Q: The target is the thiamine biosynthesis protein ThiS from Chloroflexota: MIRLVVNGKDIEMNEGTSVNDLIESYNLDTKFIAVGYNGDVIKKEDYQSTLLQDSDFVELVKPVGGG

The starting binder is a nanobody: QVQLVESGGGLVQAGDSLRLSCAASGRTDSILTMAWFRQAPGKEREFVAAIDWYDGSTYYADSVRGRFTISKDNAKNTVNLRMNSLKSEDTAIYYCAALALLYDDSGNAYGIKYYWGQGTQVTVSS

Predicted complex (target, then binder):
């Protein structure tokens, strides 16, 4: 098990979980999400290959206008 | 478009306290989250603490939970990191970071970007 922060909440996940798996677990559409991973913005092409690690800091953001 | 300036680093003894500050300027209305990261020699940069810019919720890495406190001063667009019970393992360059929305010419958000400060050295001697 790994423990990390996602959108300001502590969560536990299995080792080997990808950023893509995380996005899917939140029922988010990868076409409309932006991902911050430990202070880096990562692109959709890297979601599957980016494996979550213990103590990671992840932010899942829908950049929508008009507020 | 967002500029960050850290201050407050220095050399202290184990068990001491230290307060870091990060002043934000520029398009601060675009900021979503302010955070502190640190990087010790020979190690990867690691998350320390974060604060939601608007609702003030705070989050901490396990290694600092209970010892460090992140807070914000809305009037001055600043974020502070109070570090208590410092250990030699806390020795690192501390970086302030801001996650911000990117806007197009019509005012629509279309992406995110991290902005970084220059870093401030914290050294904890035994």
């Amino acid at each position: 098990m790994i423990r990390l922060v996602v959108n300001g909440k502590d969560i536990e996940m299995n080792e080997g979980t990808s950023v893509n798996d995380l996005i899917e677990s939140y029922n988010l559409d990868t076409k409309f999400i932006a991902v911050g991973y430990n202070g880096d913005v990562i692109k959709k092409e890297d979601y599957q290959s980016t494996l979550l690690q213990d103590s990671d800091f992840v932010e899942l953001v829908k950049p929508v206008g008009g507020g | 478009q967002v500029q960050l300036v850290e201050s407050g680093g220095g050399l202290v003894q184990a068990g001491d306290s230290l307060r870091l500050s990060c002043a934000a300027s520029g398009r601060t209305d675009s900021i979503l989250t302010m955070a502190w990261f640190r990087q010790a020699p020979g190690k990867e940069r690691e998350f320390v603490a974060a604060i939601d810019w608007y609702d003030g919720s705070t989050y901490y890495a396990d290694s600092v939970r209970g010892r460090f406190t992140i807070s914000k001063d809305n009037a001055k667009n600043t974020v502070n990191l109070r570090m208590n019970s410092l250990k030699s393992e806390d020795t690192a360059i501390y970086y302030c970071a801001a996650l911000a929305l990117l806007y197009d010419d019509s005012g629509n958000a279309y992406g995110i970007k991290y902005y970084w400060g220059q870093g401030t050295q914290v050294t904890v001697s035994s």

Where does it sit?

A: It covers a face of the target's strands that includes A34, G36, F57, E59 and V61, plus loops at G8, N38 to V41 and P63 to G65. The binder uses all three CDRs and several framework residues, numbered sequentially here rather than by an antibody scheme. All structures and outcomes come from a prediction model, not from measurement, and real binding may differ.

Q: The binder's I112, in CDR3, rests against target A34, V41 and V61. Is I112P bad news for binding?

A: Yes, the prediction is bad news, and the starting design remains the incumbent, the best so far. The mutant has no reliable placement on the target. Proline probably covers this hydrophobic patch poorly and may bend the loop.

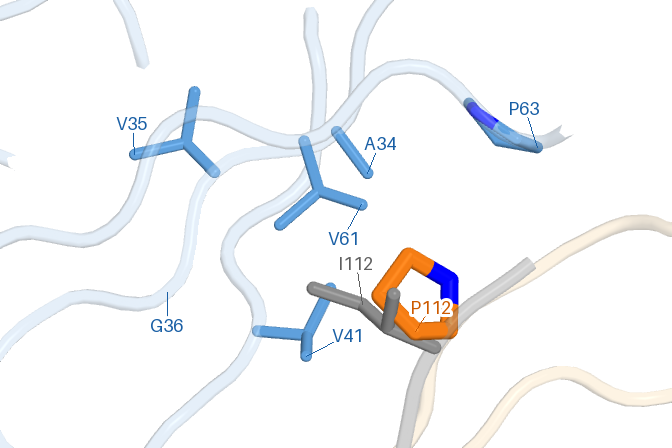
I112P is shown near target A34, V41 and V61, with the old side chain gray, the new one orange and target residues blue. Throughout, dashed lines are the polar contacts of just the one model drawn; the description keeps to bonds found in a majority of the models.

Q: Binder D29 in CDR1 has no lasting target contact, while A109 in CDR3 touches target P63 and V64. With D29S and A109P, is binding increased, decreased or unchanged?

A: Increased, the model predicts, so both enter the incumbent. Binder S29 also lacks a steady contact, and P109 lies against target P63. Proline may stiffen CDR3 in a useful shape, but neither substitution can take the credit alone.

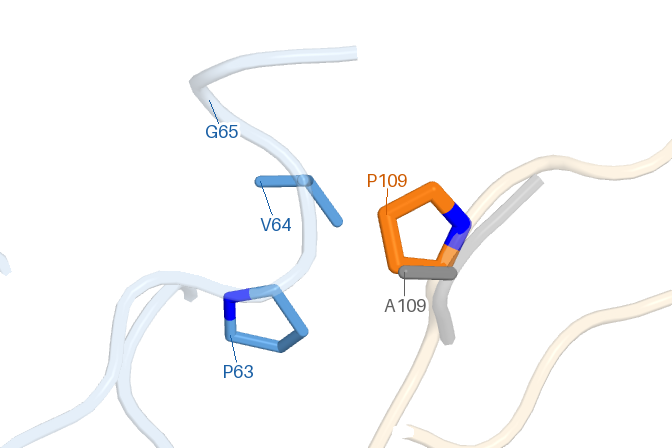
A109P is shown beside target P63, V64 and G65.

Q: Binder A50 in CDR2 touches target F57. Would the A50L mutant outcompete the incumbent?

A: No, it is expected to lose. Leucine still meets F57, and binder Y59 gains a hydrogen bond to target D10. However, binder T33 loses its packing against target E59, and binder F37 parts from target N38 and G39. In these surroundings, the larger side chain may shift how the binder sits.

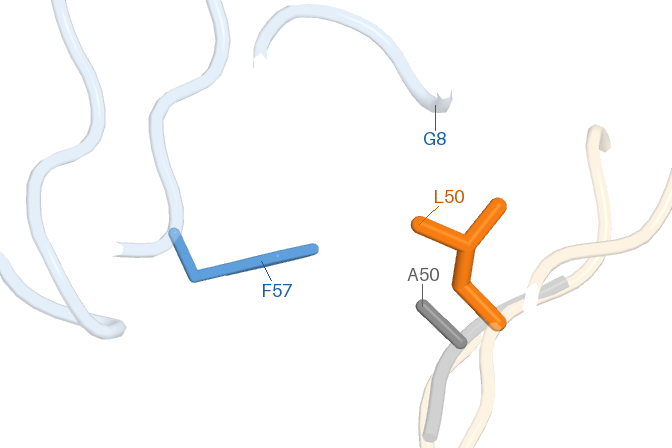
A50L is shown with target G8 and F57.

Q: Binder Y59 in CDR2 touches target G8. Binder Y114 in CDR3 covers target G36, G39, D40 and V41 and hydrogen-bonds to target E59. Do Y59E and Y114N together damage binding?

A: They do; predicted binding suffers badly, and no convincing complex emerges. Losing the broad ring at 114 could be responsible, as could adding a negative charge near target D10 and E59.

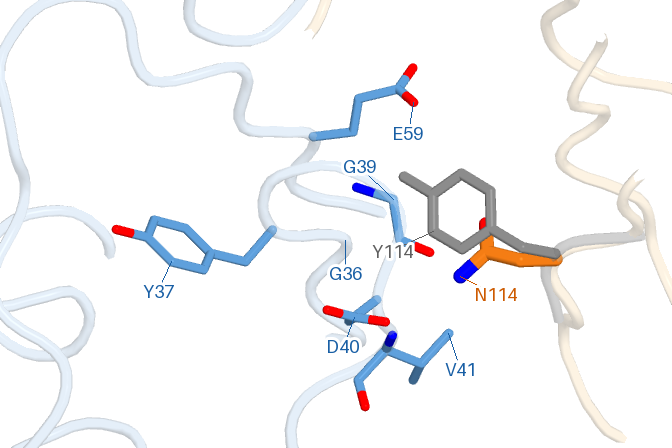
Y114N is laid onto the earlier design's pose, near target G36, G39, D40, V41 and E59.

Q: What is the effect of Y59N, which replaces that same tyrosine beside target G8?

A: Positive, by prediction, and Y59N joins the incumbent. The asparagine touches target V5 and G8 and hydrogen-bonds to the G8 backbone. Binder T33 loses contact with target E59, and binder Y114 loses its hydrogen bond there. A compact, neutral amide may suit the turn at G8 well enough to offset that.

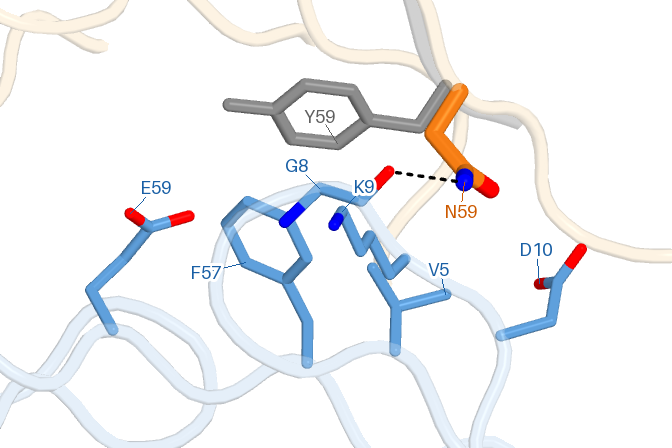
Y59N is shown among target V5, G8, K9 and D10.

Q: Binder A50 touches target F57, and binder I112 now meets target A34, V35, V41 and V61. Is A50S with I112L bad news?

A: Yes, it is bad news for modelled binding. Serine keeps the F57 contact, but leucine misses V35, although binder N59 gains a hydrogen bond to target D10. The cost may lie in leucine's different branching, in a polar hydroxyl beside an aromatic ring, or in both.

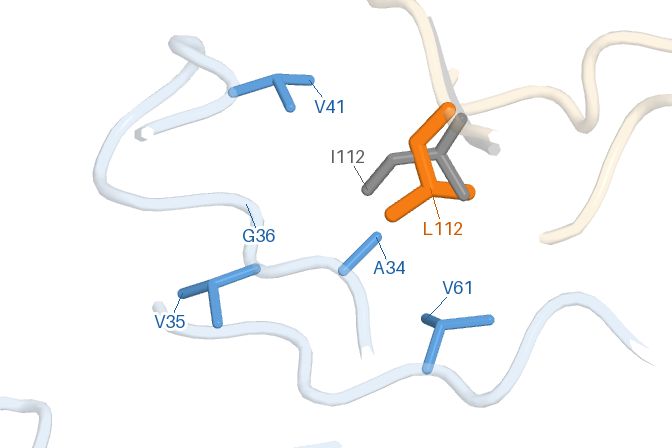
I112L is shown against target A34, V35, V41 and V61.

Q: Binder S57 in CDR2 has no consistent contact, and K113 in CDR3 only grazes target V41. How would you classify binding with S57A and K113L?

A: About unchanged in the prediction, so the incumbent stays. Alanine finds no steady partner, and leucine just brushes V41. Both positions seem too peripheral for these substitutions to matter.

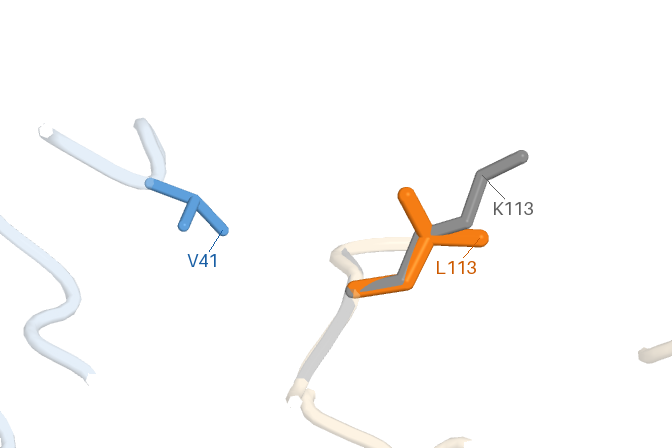
K113L is shown next to target V41.

Q: Would I112W, replacing the isoleucine on target A34, V35, V41 and V61, outcompete the incumbent?

A: No, it is predicted to lose by a wide margin. The model cannot dock it with confidence. Tryptophan is probably too bulky, and together with the proline and leucine mutants it suggests that this patch selects for shape as well as hydrophobicity.

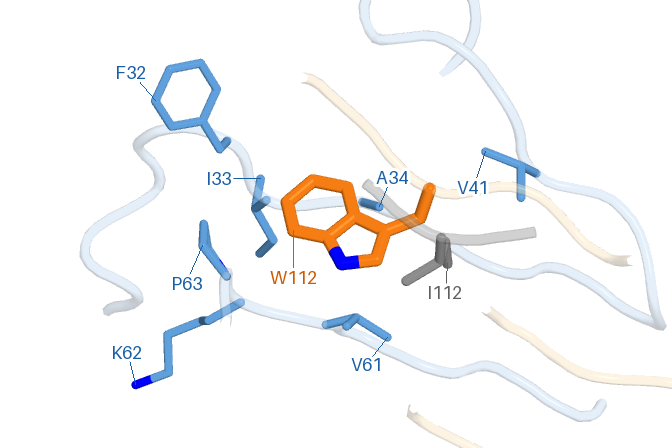
I112W is shown with target F32, A34, V41, V61 and P63.

Q: In the binder's CDR3, L101 leans on target P63, which G111 scarcely reaches. Assess whether L101V with G111M damages binding.

A: It does; computed binding suffers. Valine loses hold of P63 and methionine only skims it, although binder T33 and Y114 regain their hydrogen bonds to target E59. Valine may simply be too short, but methionine's share cannot be separated out.

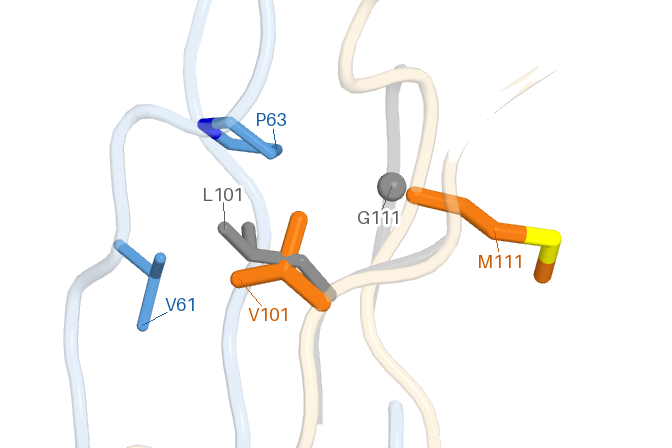
L101V and G111M are shown near target V61 and P63.

Q: Binder Y114 lies across target G36, G39, D40 and V41. What is the effect of Y114N alone?

A: Negative, and strongly so in the model, which finds no dependable binding arrangement. Glycines leave the target's backbone exposed for a flat ring to lie on, and asparagine probably cannot cover that surface.

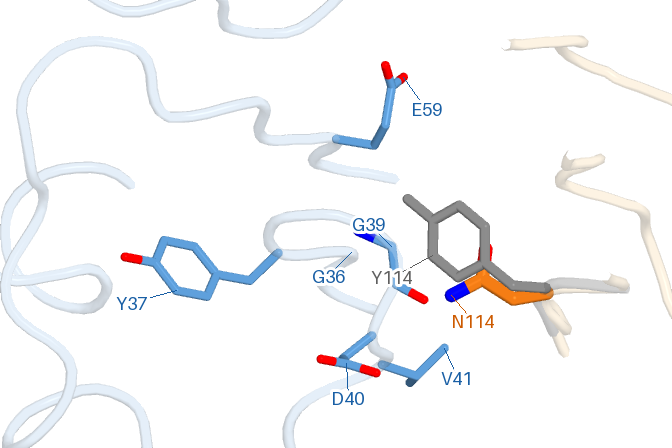
Y114N is overlaid on the earlier design's pose beside target G36, G39, D40 and V41.

Q: Binder N59 touches target V5 and G8, with a hydrogen bond to the G8 backbone. Binder L99 in CDR3 rests on target E59. Is N59Y with L99S bad news?

A: Yes, very bad news for predicted binding. Tyrosine keeps the asparagine's contacts, and serine hydrogen-bonds to target E59, as does binder T33. Yet binder L32 leaves target V61, binder L101 and P109 leave target P63, and binder D62 approaches the like-charged target D54. Leucine 99 may support the surrounding loops, though undoing the favorable Y59N may also contribute.

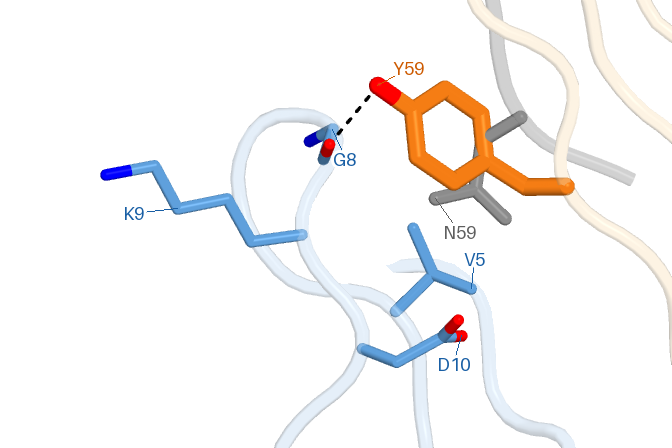
N59Y is shown with target V5, G8, K9 and D10.

Q: Binder Y110 in CDR3 brushes target P63, and binder Y114 covers target G36 and G39 to V41. Do Y110I and Y114R increase binding, decrease it or leave it unchanged?

A: They are expected to decrease it sharply. The mutant's position is too uncertain to assign contacts. Arginine might seem suited to nearby target D40 and E59, but charge apparently fails to replace the ring, at least alongside Y110I.

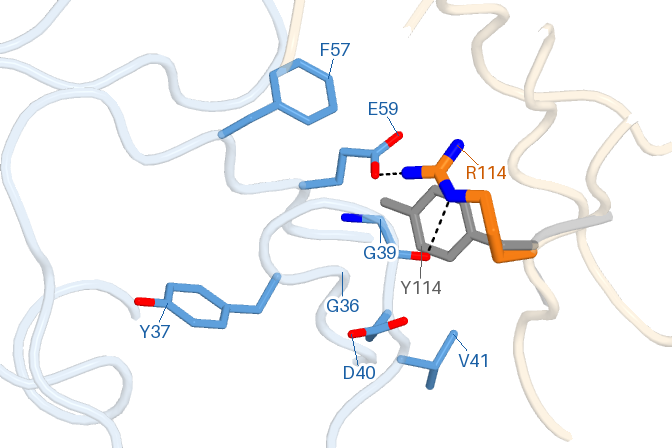
Y114R is shown near target G36, D40, V41 and E59.

Q: Binder P109 sits against target P63, and binder Y114 on that same glycine-rich surface. Would a mutant with P109I and Y114Q outcompete the incumbent?

A: No, the prediction puts it far behind, with no well-defined complex. Glutamine probably shares asparagine's shortcoming at 114, and removing the proline may also loosen CDR3.

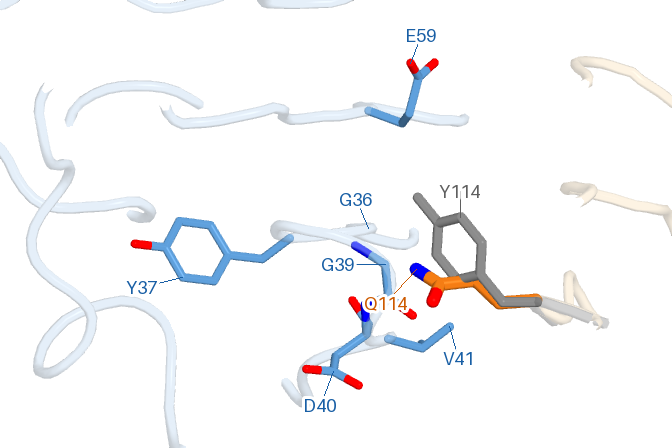
Y114Q is placed on the earlier design's pose with target G36, G39, D40 and V41.

Q: Binder A50 contacts target F57, while binder K113 hardly reaches target V41. Does A50M with K113W damage binding?

A: It does; modelled binding suffers severely. No trustworthy placement results, so contacts cannot explain the loss. Either larger side chain might crowd its surroundings.

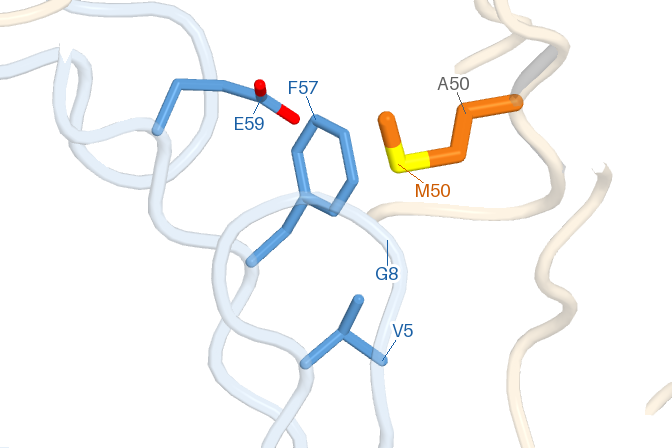
A50M is laid onto the earlier design's pose near target V5, G8, F57 and E59.

Q: What does Y114D do, replacing the ring over target G36, G39, D40 and V41?

A: Negative, with a large predicted loss. The model settles on no clear orientation. Aspartate removes the ring and probably adds repulsion from target D40 and E59.

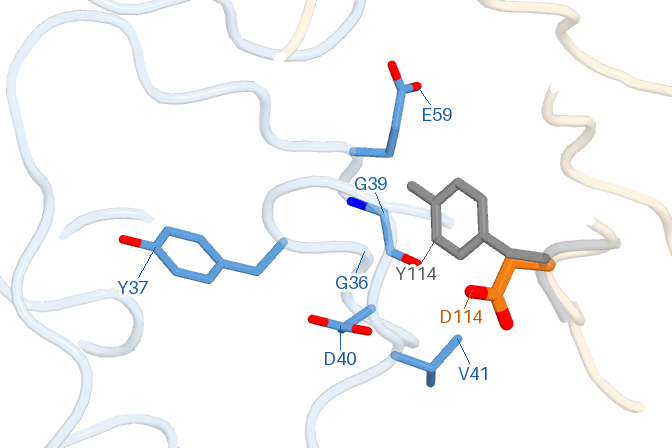
Y114D is overlaid on the earlier design's pose beside target G36, G39, D40 and E59.

Q: Binder A35 in CDR1 makes no steady contact, and binder A50 touches target F57. Is A35P with A50L bad news?

A: No, it is very good news for predicted binding, and this mutant becomes the incumbent. Both P35 and L50 press against target F57. Binder T33 hydrogen-bonds to target E59, binder N59 does so to target D10, and binder F47 takes over from N59 on target V5.

Proline and leucine may together form a snug seat for the phenyl ring, which would explain why A50L loses without its partner. However, that earlier mutant also has tyrosine at binder position 59, and A35P is not tested alone, so the gain belongs to the pair in this setting.

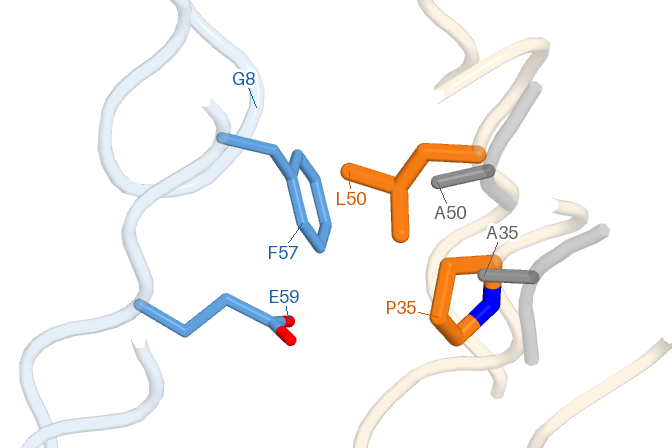
A35P and A50L are shown with target G8, F57 and E59.

Q: In this incumbent, Y114 covers target G36, G39, D40 and V41 and again hydrogen-bonds to target E59. Classify the effect of Y114L on binding.

A: Greatly decreased, according to the model, with no credible docked structure. Hydrophobicity alone seems insufficient, since leucine has neither tyrosine's flat face nor its hydroxyl.

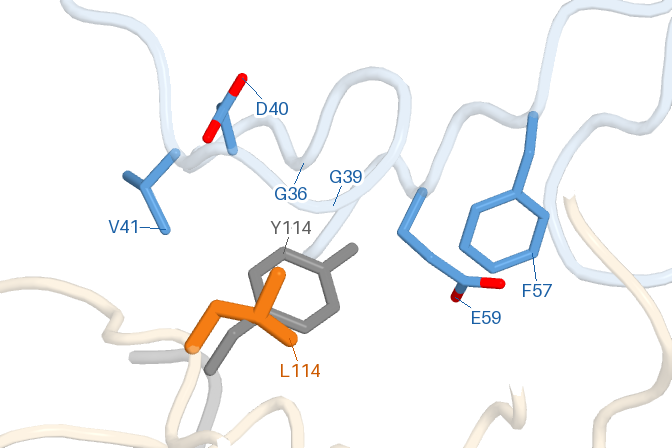
Y114L is shown among target G36, G39, D40, V41 and E59.

Q: Which design is best overall?

A: The one carrying D29S, A35P, A50L, Y59N and A109P, which has a confidently modelled interface and is predicted to bind far better than the start: QVQLVESGGGLVQAGDSLRLSCAASGRTSSILTMPWFRQAPGKEREFVALIDWYDGSTNYADSVRGRFTISKDNAKNTVNLRMNSLKSEDTAIYYCAALALLYDDSGNPYGIKYYWGQGTQVTVSS

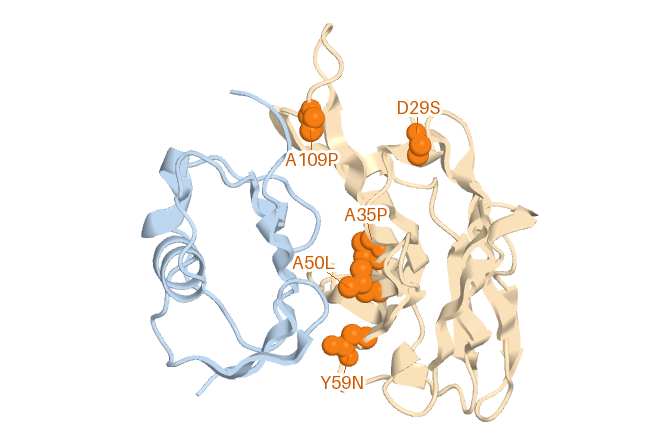
The final complex is shown with the target pale blue, the binder pale orange and the side chains that differ from the start as orange spheres.

Q: What does this target want from a binder?

A: The predictions favor two anchors in the binder's CDR3: tyrosine at 114, lying over target G36 and G39 to V41 within reach of target E59, and isoleucine at 112, fitted to target A34, V35, V41 and V61. They also favor the binder pair P35 and L50 around target F57, and a small neutral amide at binder position 59 beside target G8 and D10.

With less certainty, because the evidence comes from paired substitutions, they favor binder L99 against target E59 and binder L101 and P109 against target P63. The binder's framework adds aromatic contacts from F37, F47 and W116, plus salt bridges from R45, D62 and R65 to target D40, R3 and D10 respectively, though no mutant tests these.

The predictions argue against polar, charged or aliphatic replacements for binder Y114, proline or tryptophan at 112, and enlarging position 50 on its own. They also warn against trading nonpolar packing for hydrogen bonds, since several mutants that make that exchange fall behind.